# Nanobody variants against a predicted metal-binding protein

Target, a predicted metal-binding protein or possibly one domain of it: MGMKIGILHCLEATKVCAGCGCLDAFNLKKGSFTEYAKDDVLAAYFTCNGCKKQNCASPKEDKGMIEKVKRLQSEGIDVVHVGVCCENADGGFCERIEEIVEMIELKGIQIKNRTHV

Starting nanobody, numbered sequentially along the chain: QVQLQESGGGLVQAGGSLRLSCAASGSIDDDPDYGWYRQAPGKEREFVATIDEDGSPNYADSVKGRFTISRDNAKNTVYLQMNSLKPEDTAVYYCAVFDFRTGEEIILRIYWGQGTQVTVSS

Co-folded model of the target and the binder:
Amino acid sequence: MGMKIGILHCLEATKVCAGCGCLDAFNLKKGSFTEYAKDDVLAAYFTCNGCKKQNCASPKEDKGMIEKVKRLQSEGIDVVHVGVCCENADGGFCERIEEIVEMIELKGIQIKNRTHV
Amino acid sequence: QVQLQESGGGLVQAGGSLRLSCAASGSIDDDPDYGWYRQAPGKEREFVATIDEDGSPNYADSVKGRFTISRDNAKNTVYLQMNSLKPEDTAVYYCAVFDFRTGEEIILRIYWGQGTQVTVSS
């Protein structure tokens, strides 16, 4: 029985990012995905829904994000990797991503950092 | 506001069983999810189990097959049946309620209990 993996990535980055790096890394078991086996599958690929620039409510007030987190658990997602596009220039996550990560972890889903690196 | 009261903790020999209860009081507007978490001395809080509004459970690998989460919606109470206890299960156990408000807007609020000590001696 294989693991189900998700990737959380930055909505703002999707304006220019087609996801190729993250998907190649998973498909070829490179970067942060080197420990996964052939029968492990990518089962979720989702964004933070936006940030203060898009005038988004906090994740706990964001019906869409609440539903995404419930769906991750009900679909049996085992681990979510947070893409490098979610990091600040200083290497930490933005406040919104940190809150989303907490919501996911409270549902028993493991968080791992990064994708193609 | 929601208040949570855990009970059922205590001292037990390895291989024994305990049943934890957590009763929620106050106004709960929607069908909530419940969870159990634990924190051992010197460690971060860890996920133990959740149960959703439909009664579907989810377990940490370390407790699967030994612990059973259940809920009684009429009493707003969640339970954790812990069997085949090991010294590694020693921790303070916390319940949580994931409450979704629907009046003015959708807001998830997470309420935590005060914790109950479980000690498993070898």

All structures and binding outcomes here were computed, and none was tested by experiment.

## 1. I110→L

Per the model, I110→L in CDR3 probably impaired recognition of the target compared with the starting design, which remained the parent. The isoleucine had only grazed target K60 and L106, yet the leucine variant could not be placed with confidence. Such faint contacts did not explain the loss.

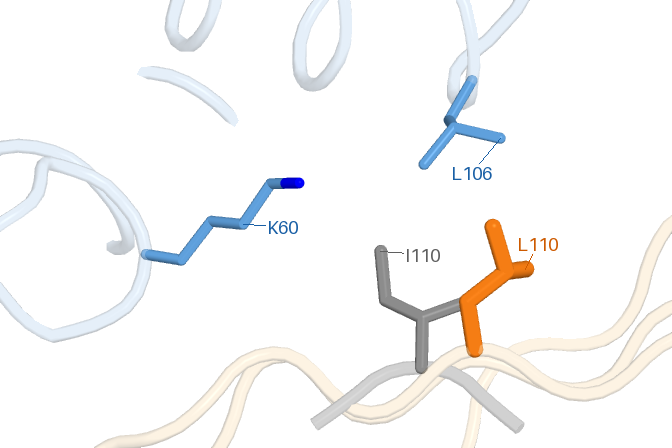
Binder I110→L near target K60 and L106, with the old side chain gray, the new one orange and target residues blue. Throughout, dashed lines are the polar contacts of just the one model drawn; a bond that most other predictions lack is treated as absent in the text.

## 2. L108→F

With L108→F in CDR3, the predicted association seemed to deteriorate, and the change was dropped. The leucine had rested against target K60, and their backbones shared a hydrogen bond. No reliable pose emerged with phenylalanine, whose rigid ring may have fitted poorly where the main chains met.

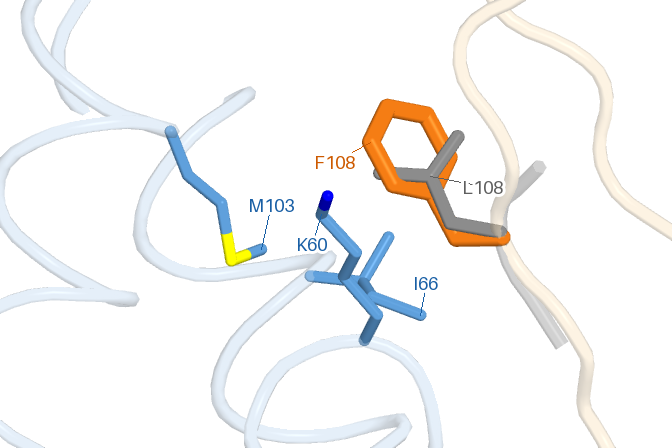
Binder L108→F laid onto the earlier design's pose, with target K60, I66 and M103.

## 3. D33→W

For D33→W in CDR1, computed binding was lower, so the parent stood. The aspartate had formed salt bridges with target K70 and K107. Tryptophan replaced that negative charge with a large neutral ring, a plausible reason why the model no longer settled on a binding mode.

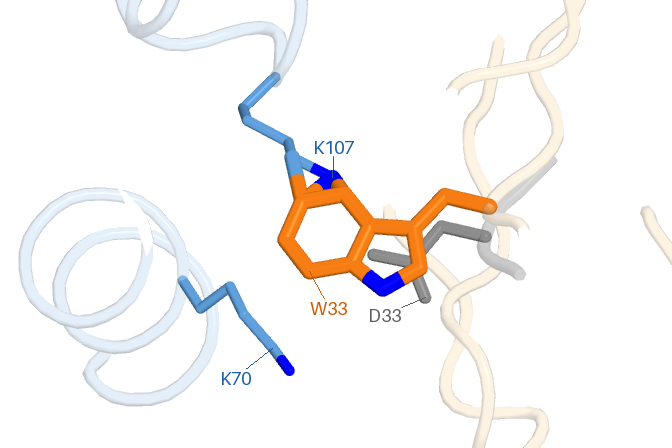
Binder D33→W beside target K70 and K107.

## 4. F98→Y

With F98→Y in CDR3, the binder was expected to bind worse, and the change was set aside. The phenylalanine had packed against target L106 and K107, whereas the variant's placement was uncertain. The added hydroxyl may have lacked room or a polar partner in this largely nonpolar contact.

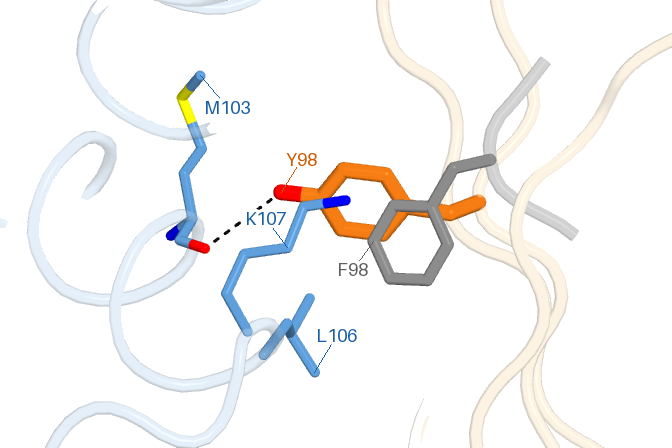
Binder F98→Y with target M103, L106 and K107.

## 5. T50→M

Modeling suggested that T50→M in CDR2 loosened binding, leaving the parent in place. The threonine had hydrogen-bonded to target Q73. Methionine is longer and has no hydroxyl, and either difference could account for the lack of a dependable pose.

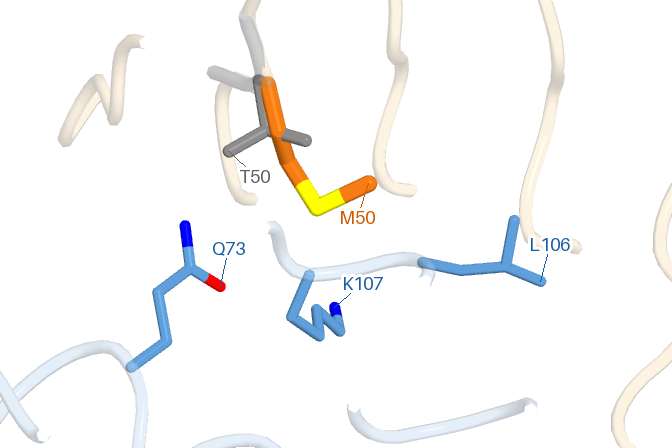
Binder T50→M with target Q73, L106 and K107.

## 6. L108→R

The L108→R variant was predicted to bind more weakly than the parent and was discarded. Leucine's packing and backbone bond with target K60 gave way to an unresolved interface. Arginine would have put a positive charge beside that lysine, though the phenylalanine result suggested that losing leucine's shape could be enough.

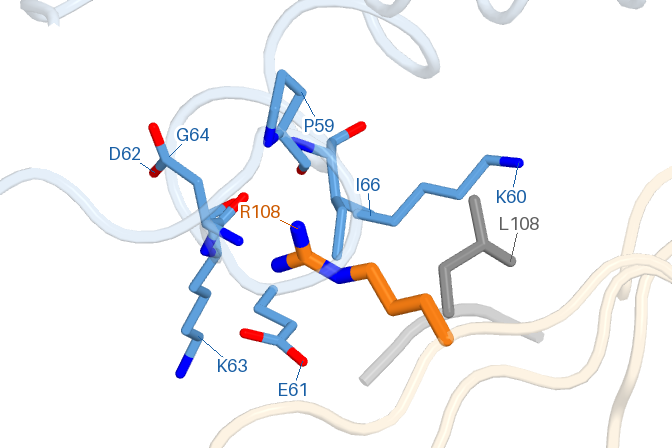
Binder L108→R laid onto the earlier design's pose, with target residues including K60, E61, K63 and I66.

## 7. I107→K

According to the model, I107→K in CDR3 probably enhanced recognition, and this variant became the parent. The isoleucine had simply leaned on E61, in a target loop. Lysine kept that packing and added a salt bridge, so the gain likely came from giving the glutamate an oppositely charged partner.

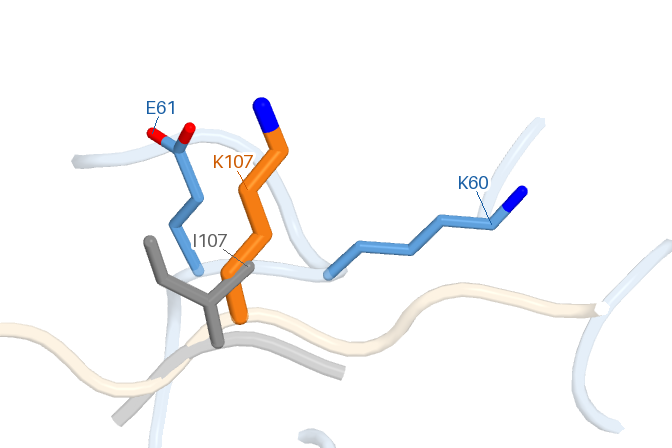
Binder I107→K beside target K60 and E61.

## 8. L108→Y

With L108→Y, the modeled association seemed to deteriorate sharply, and leucine was retained. No trustworthy pose replaced its backbone bond and packing with target K60. Phenylalanine, arginine and tyrosine are all larger than leucine, which pointed to limited room at this position.

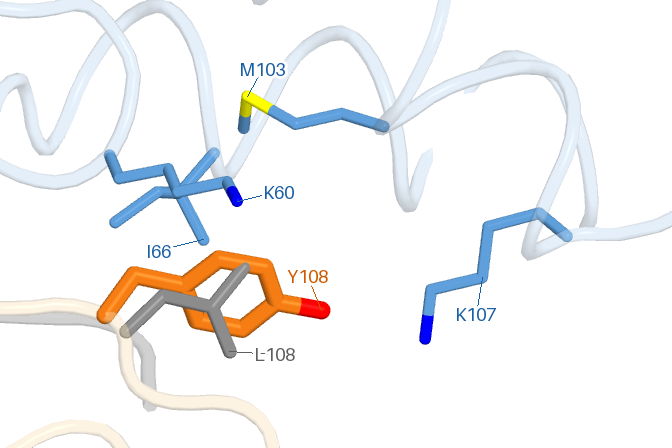
Binder L108→Y with target K60, I66, M103 and K107.

## 9. I28→V, F98→L and K107→R

For I28→V in CDR1 together with F98→L and K107→R in CDR3, predicted binding was far lower, and none was kept. Binder I28 had made no lasting contact, F98 had packed on target L106 and K107, and the binder's K107 had paired with target E61. The variant docked unconvincingly even though each change preserved the general chemistry of its position, and the cause could not be isolated.

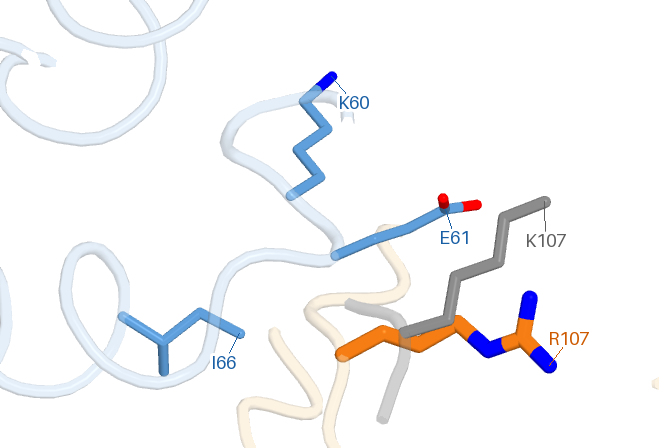
Binder K107→R with target K60, E61 and I66.

## 10. D33→H

Once D33→H was made, the binder was expected to bind much worse, so aspartate stayed. The model found no secure arrangement to replace the salt bridges with target K70 and K107. Histidine is smaller and more polar than tryptophan but also lacks a negative charge, which supported the inference that these lysines needed an acidic partner.

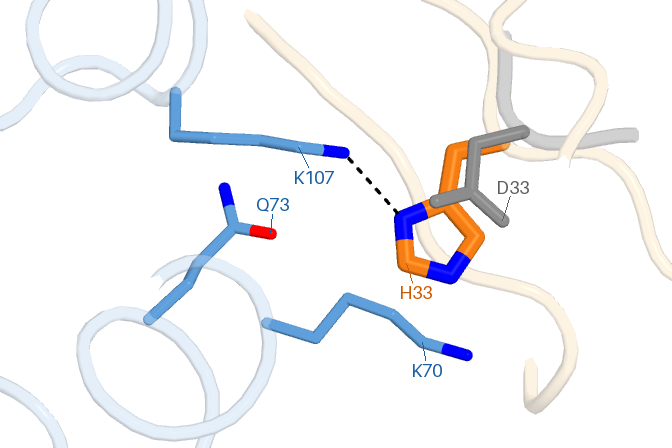
Binder D33→H with target K70, Q73 and K107.

## 11. D52→N

The modeled complex suggested that D52→N in CDR2 tightened binding, making this the new parent. The aspartate had held no consistent contact. Asparagine hydrogen-bonded to the backbone of target K70 and to target Q73 and K107, and it also packed against Q73.

Nearby, binder S56 gained a bond from its backbone to target Q73 and packing on S74, while binder N58 bonded to the backbone of target K107. An amide can donate hydrogen bonds where a carboxylate only accepts them, which may have let CDR2 settle against the target's helices.

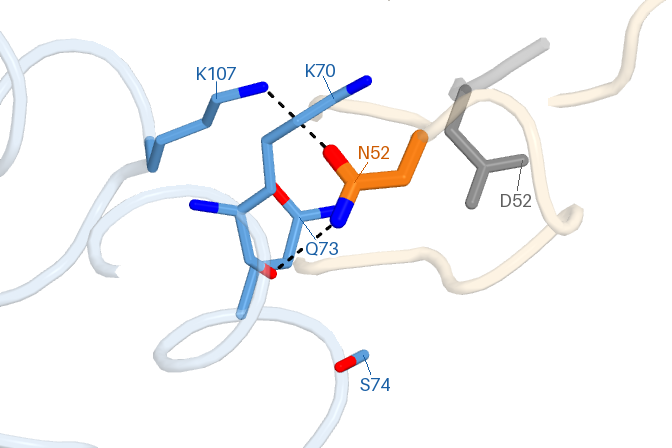
Binder D52→N among target K70, Q73, S74 and K107.

## 12. S56→N

The S56→N variant, altered in CDR2, had weaker predicted binding than the parent and was not adopted. Serine's contacts with target Q73 and S74 disappeared, and asparagine formed no stable replacement. Binder N52 also lost its bonds to target K107 and the K70 backbone, and binder N58 stopped packing on Q73. The larger side chain may have shifted the surrounding loop.

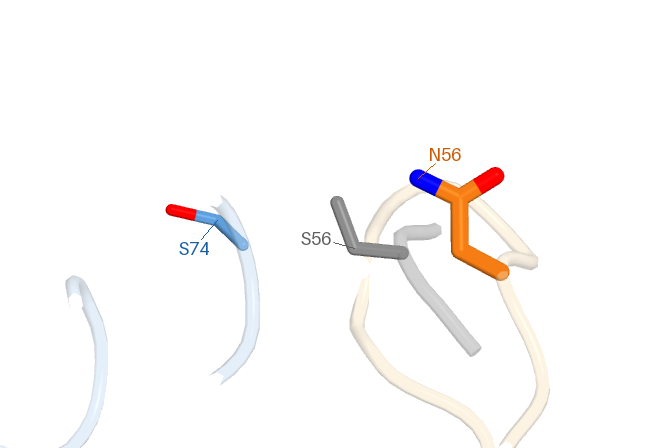
Binder S56→N near target S74.

## 13. F100→Y

Per the model, F100→Y in CDR3 probably left recognition about as it was, and the parent was unchanged. Tyrosine preserved the ring's packing on target I66 and K70 and added a hydrogen bond to target K107. Binder E105, however, came close to the similarly charged target E61, possibly offsetting the new bond.

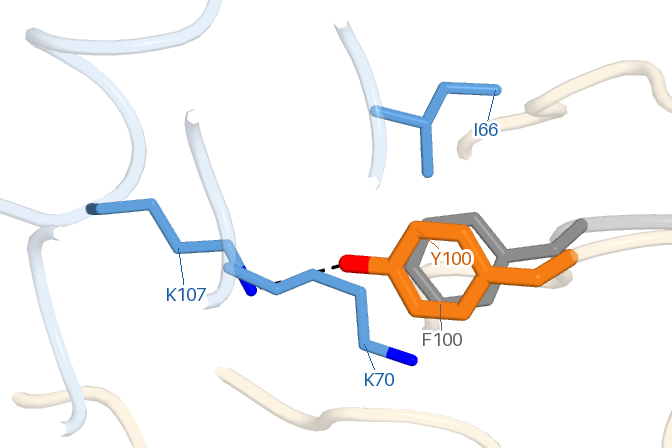
Binder F100→Y with target I66, K70 and K107.

## 14. N52→Y, S56→Q and P57→Y

With N52→Y, S56→Q and P57→Y in CDR2, the computed association seemed to deteriorate severely, and the set was rejected. Binder N52 and S56 had engaged target K70, Q73, S74 and K107 between them, while P57 had just brushed Q73. The variant had no well-defined pose. Every replacement was larger, so crowding was plausible, but no single change could be blamed.

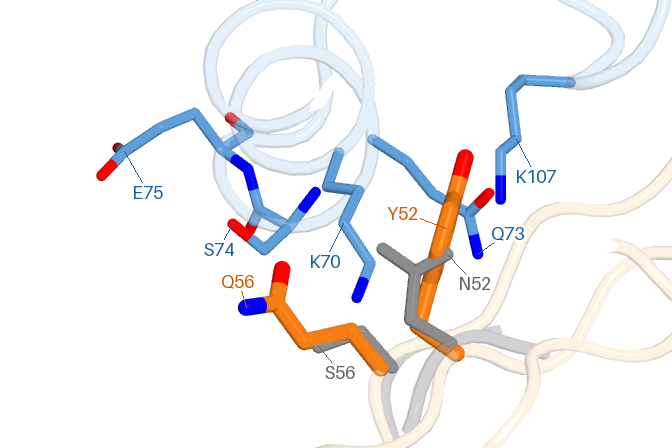
Binder N52→Y and S56→Q laid onto the earlier design's pose, with target residues including K70, Q73, S74 and K107.

## 15. F98→I, F100→Y and I110→V

For F98→I, F100→Y and I110→V in CDR3, predicted binding was higher, and all were carried into the parent. Binder I98 kept the packing on target L106 but gave up that on target K107, to which Y100 now hydrogen-bonded while still lying against I66 and K70. V110 packed on target L106, which isoleucine had scarcely reached.

Elsewhere, binder T50 gained a bond to the backbone of target K107, binder I106 moved from target K63 to E61, and framework W112 lost contact with target L106. F100→Y alone had been neutral, so the gain probably involved the smaller side chains repacking around L106, though their separate contributions were unknown.

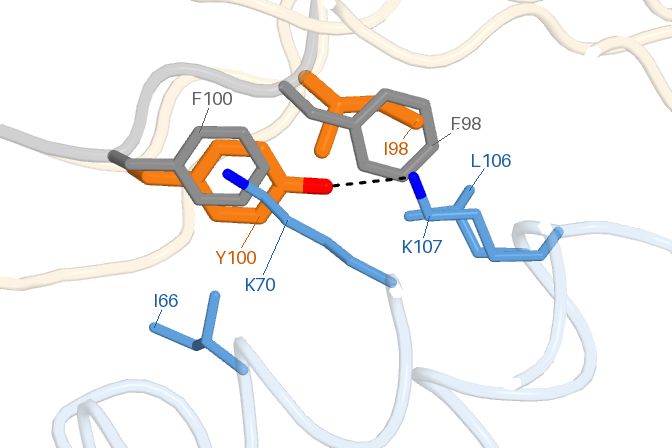
Binder F100→Y and F98→I with target I66, K70, L106 and K107.

## 16. S56→N

When S56→N was made in this parent, the binder was expected to bind worse, and serine was kept. Asparagine only skimmed target Q73, replacing serine's backbone bond there and its packing on S74. Binder N52 again lost its bonds to target K107 and the K70 backbone, along with its packing on Q73, although binder I106 regained target K63. The repeated pattern suggested that serine helped position N52.

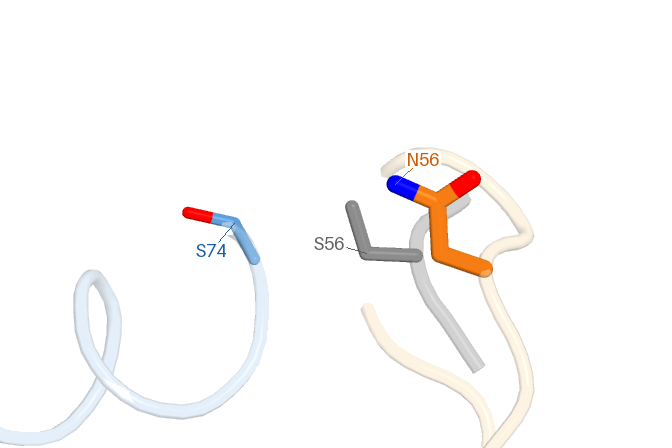
Binder S56→N beside target S74.

## 17. I98→L, Y100→F and L108→I

Modeling suggested that I98→L, Y100→F and L108→I in CDR3 loosened binding greatly, so the parent was retained. Binder I98 had packed on target L106, Y100 had engaged target I66, K70 and K107, and L108 had met target K60 and M103. The variant could not be confidently positioned. Phenylalanine at 100 had served earlier parents, casting suspicion on the altered branching at 98 or 108 without proving it.

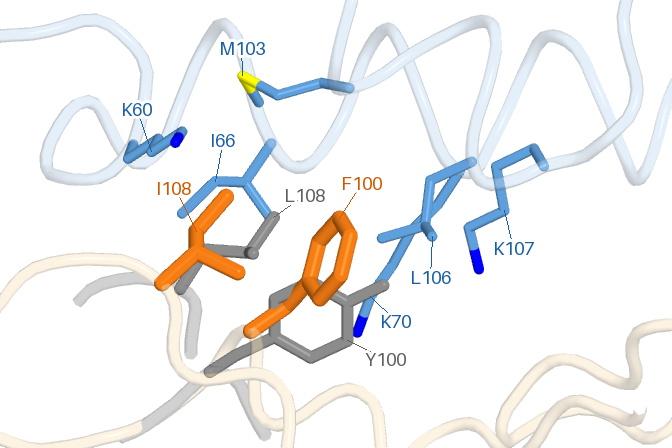
Binder L108→I and Y100→F with target K60, I66, K70, M103, L106 and K107.

## 18. T102→L

The T102→L variant, altered in CDR3, had predicted binding on par with the parent and did not replace it. Neither side chain made persistent contact with the target, so the added hydrophobic surface apparently had no partner. Binder I106 picked up packing on target K63 without evident benefit.

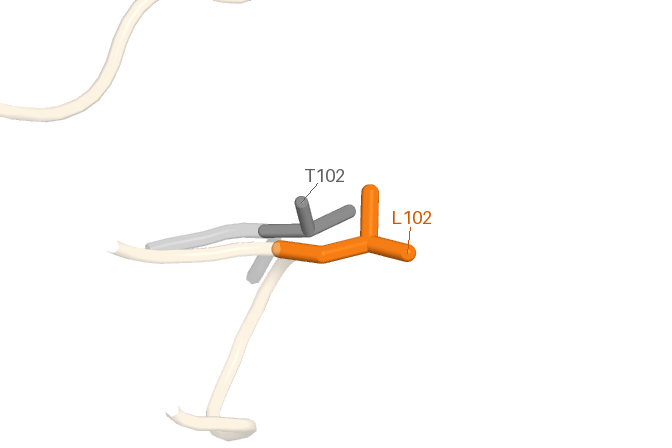
Binder T102→L, with no target residue close enough to be drawn.

## The final design and what the target wants

The best design was variant 15, carrying D52→N, F98→I, F100→Y, I107→K and I110→V. It was predicted to bind far better than the start, with moderate confidence in its interface.

Final sequence: QVQLQESGGGLVQAGGSLRLSCAASGSIDDDPDYGWYRQAPGKEREFVATINEDGSPNYADSVKGRFTISRDNAKNTVYLQMNSLKPEDTAVYYCAVIDYRTGEEIKLRVYWGQGTQVTVSS

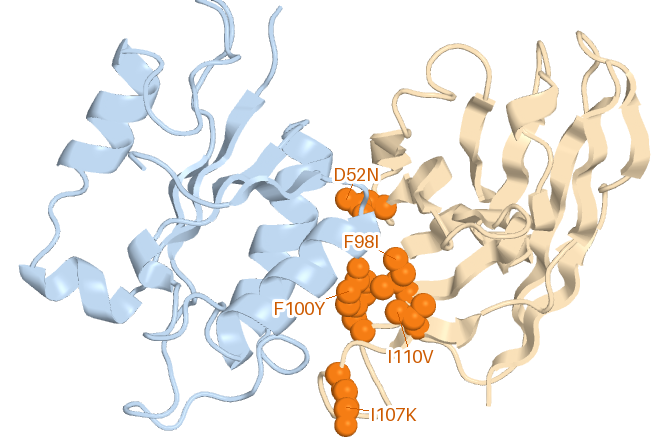
The whole final complex, with the target pale blue, the binder pale orange and side chains that differ from the start as orange spheres.

Around target K70, Q73, S74 and K107, the predictions favored acidic and compact polar side chains. In the final model, binder D33 paired with target K107 and E53 with K70, while T50, N52, S56 and N58 supplied hydrogen bonds. Position 52 did better with an amide than with an acid.

Target L106 was covered by binder I98, V110 and framework Y37, with framework F47 alongside on target K107 and G108. The model favored small branched hydrophobes at 98 and 110, though only as tested together with Y100. Either phenylalanine or tyrosine at 100 suited target I66 and K70.

At the target's K60–E61 loop, the predictions favored leucine at binder 108, with its backbone bond to K60, and lysine at binder 107. That lysine still packed on E61 in the final model, although its salt bridge was no longer seen.

The predictions argued against replacing the binder's D33 with a neutral ring, enlarging T50, S56 or L108, or introducing tyrosine at 98 or leucine at 110. Even conservative changes carried risk, since this target appeared to select for side-chain shape as well as chemistry.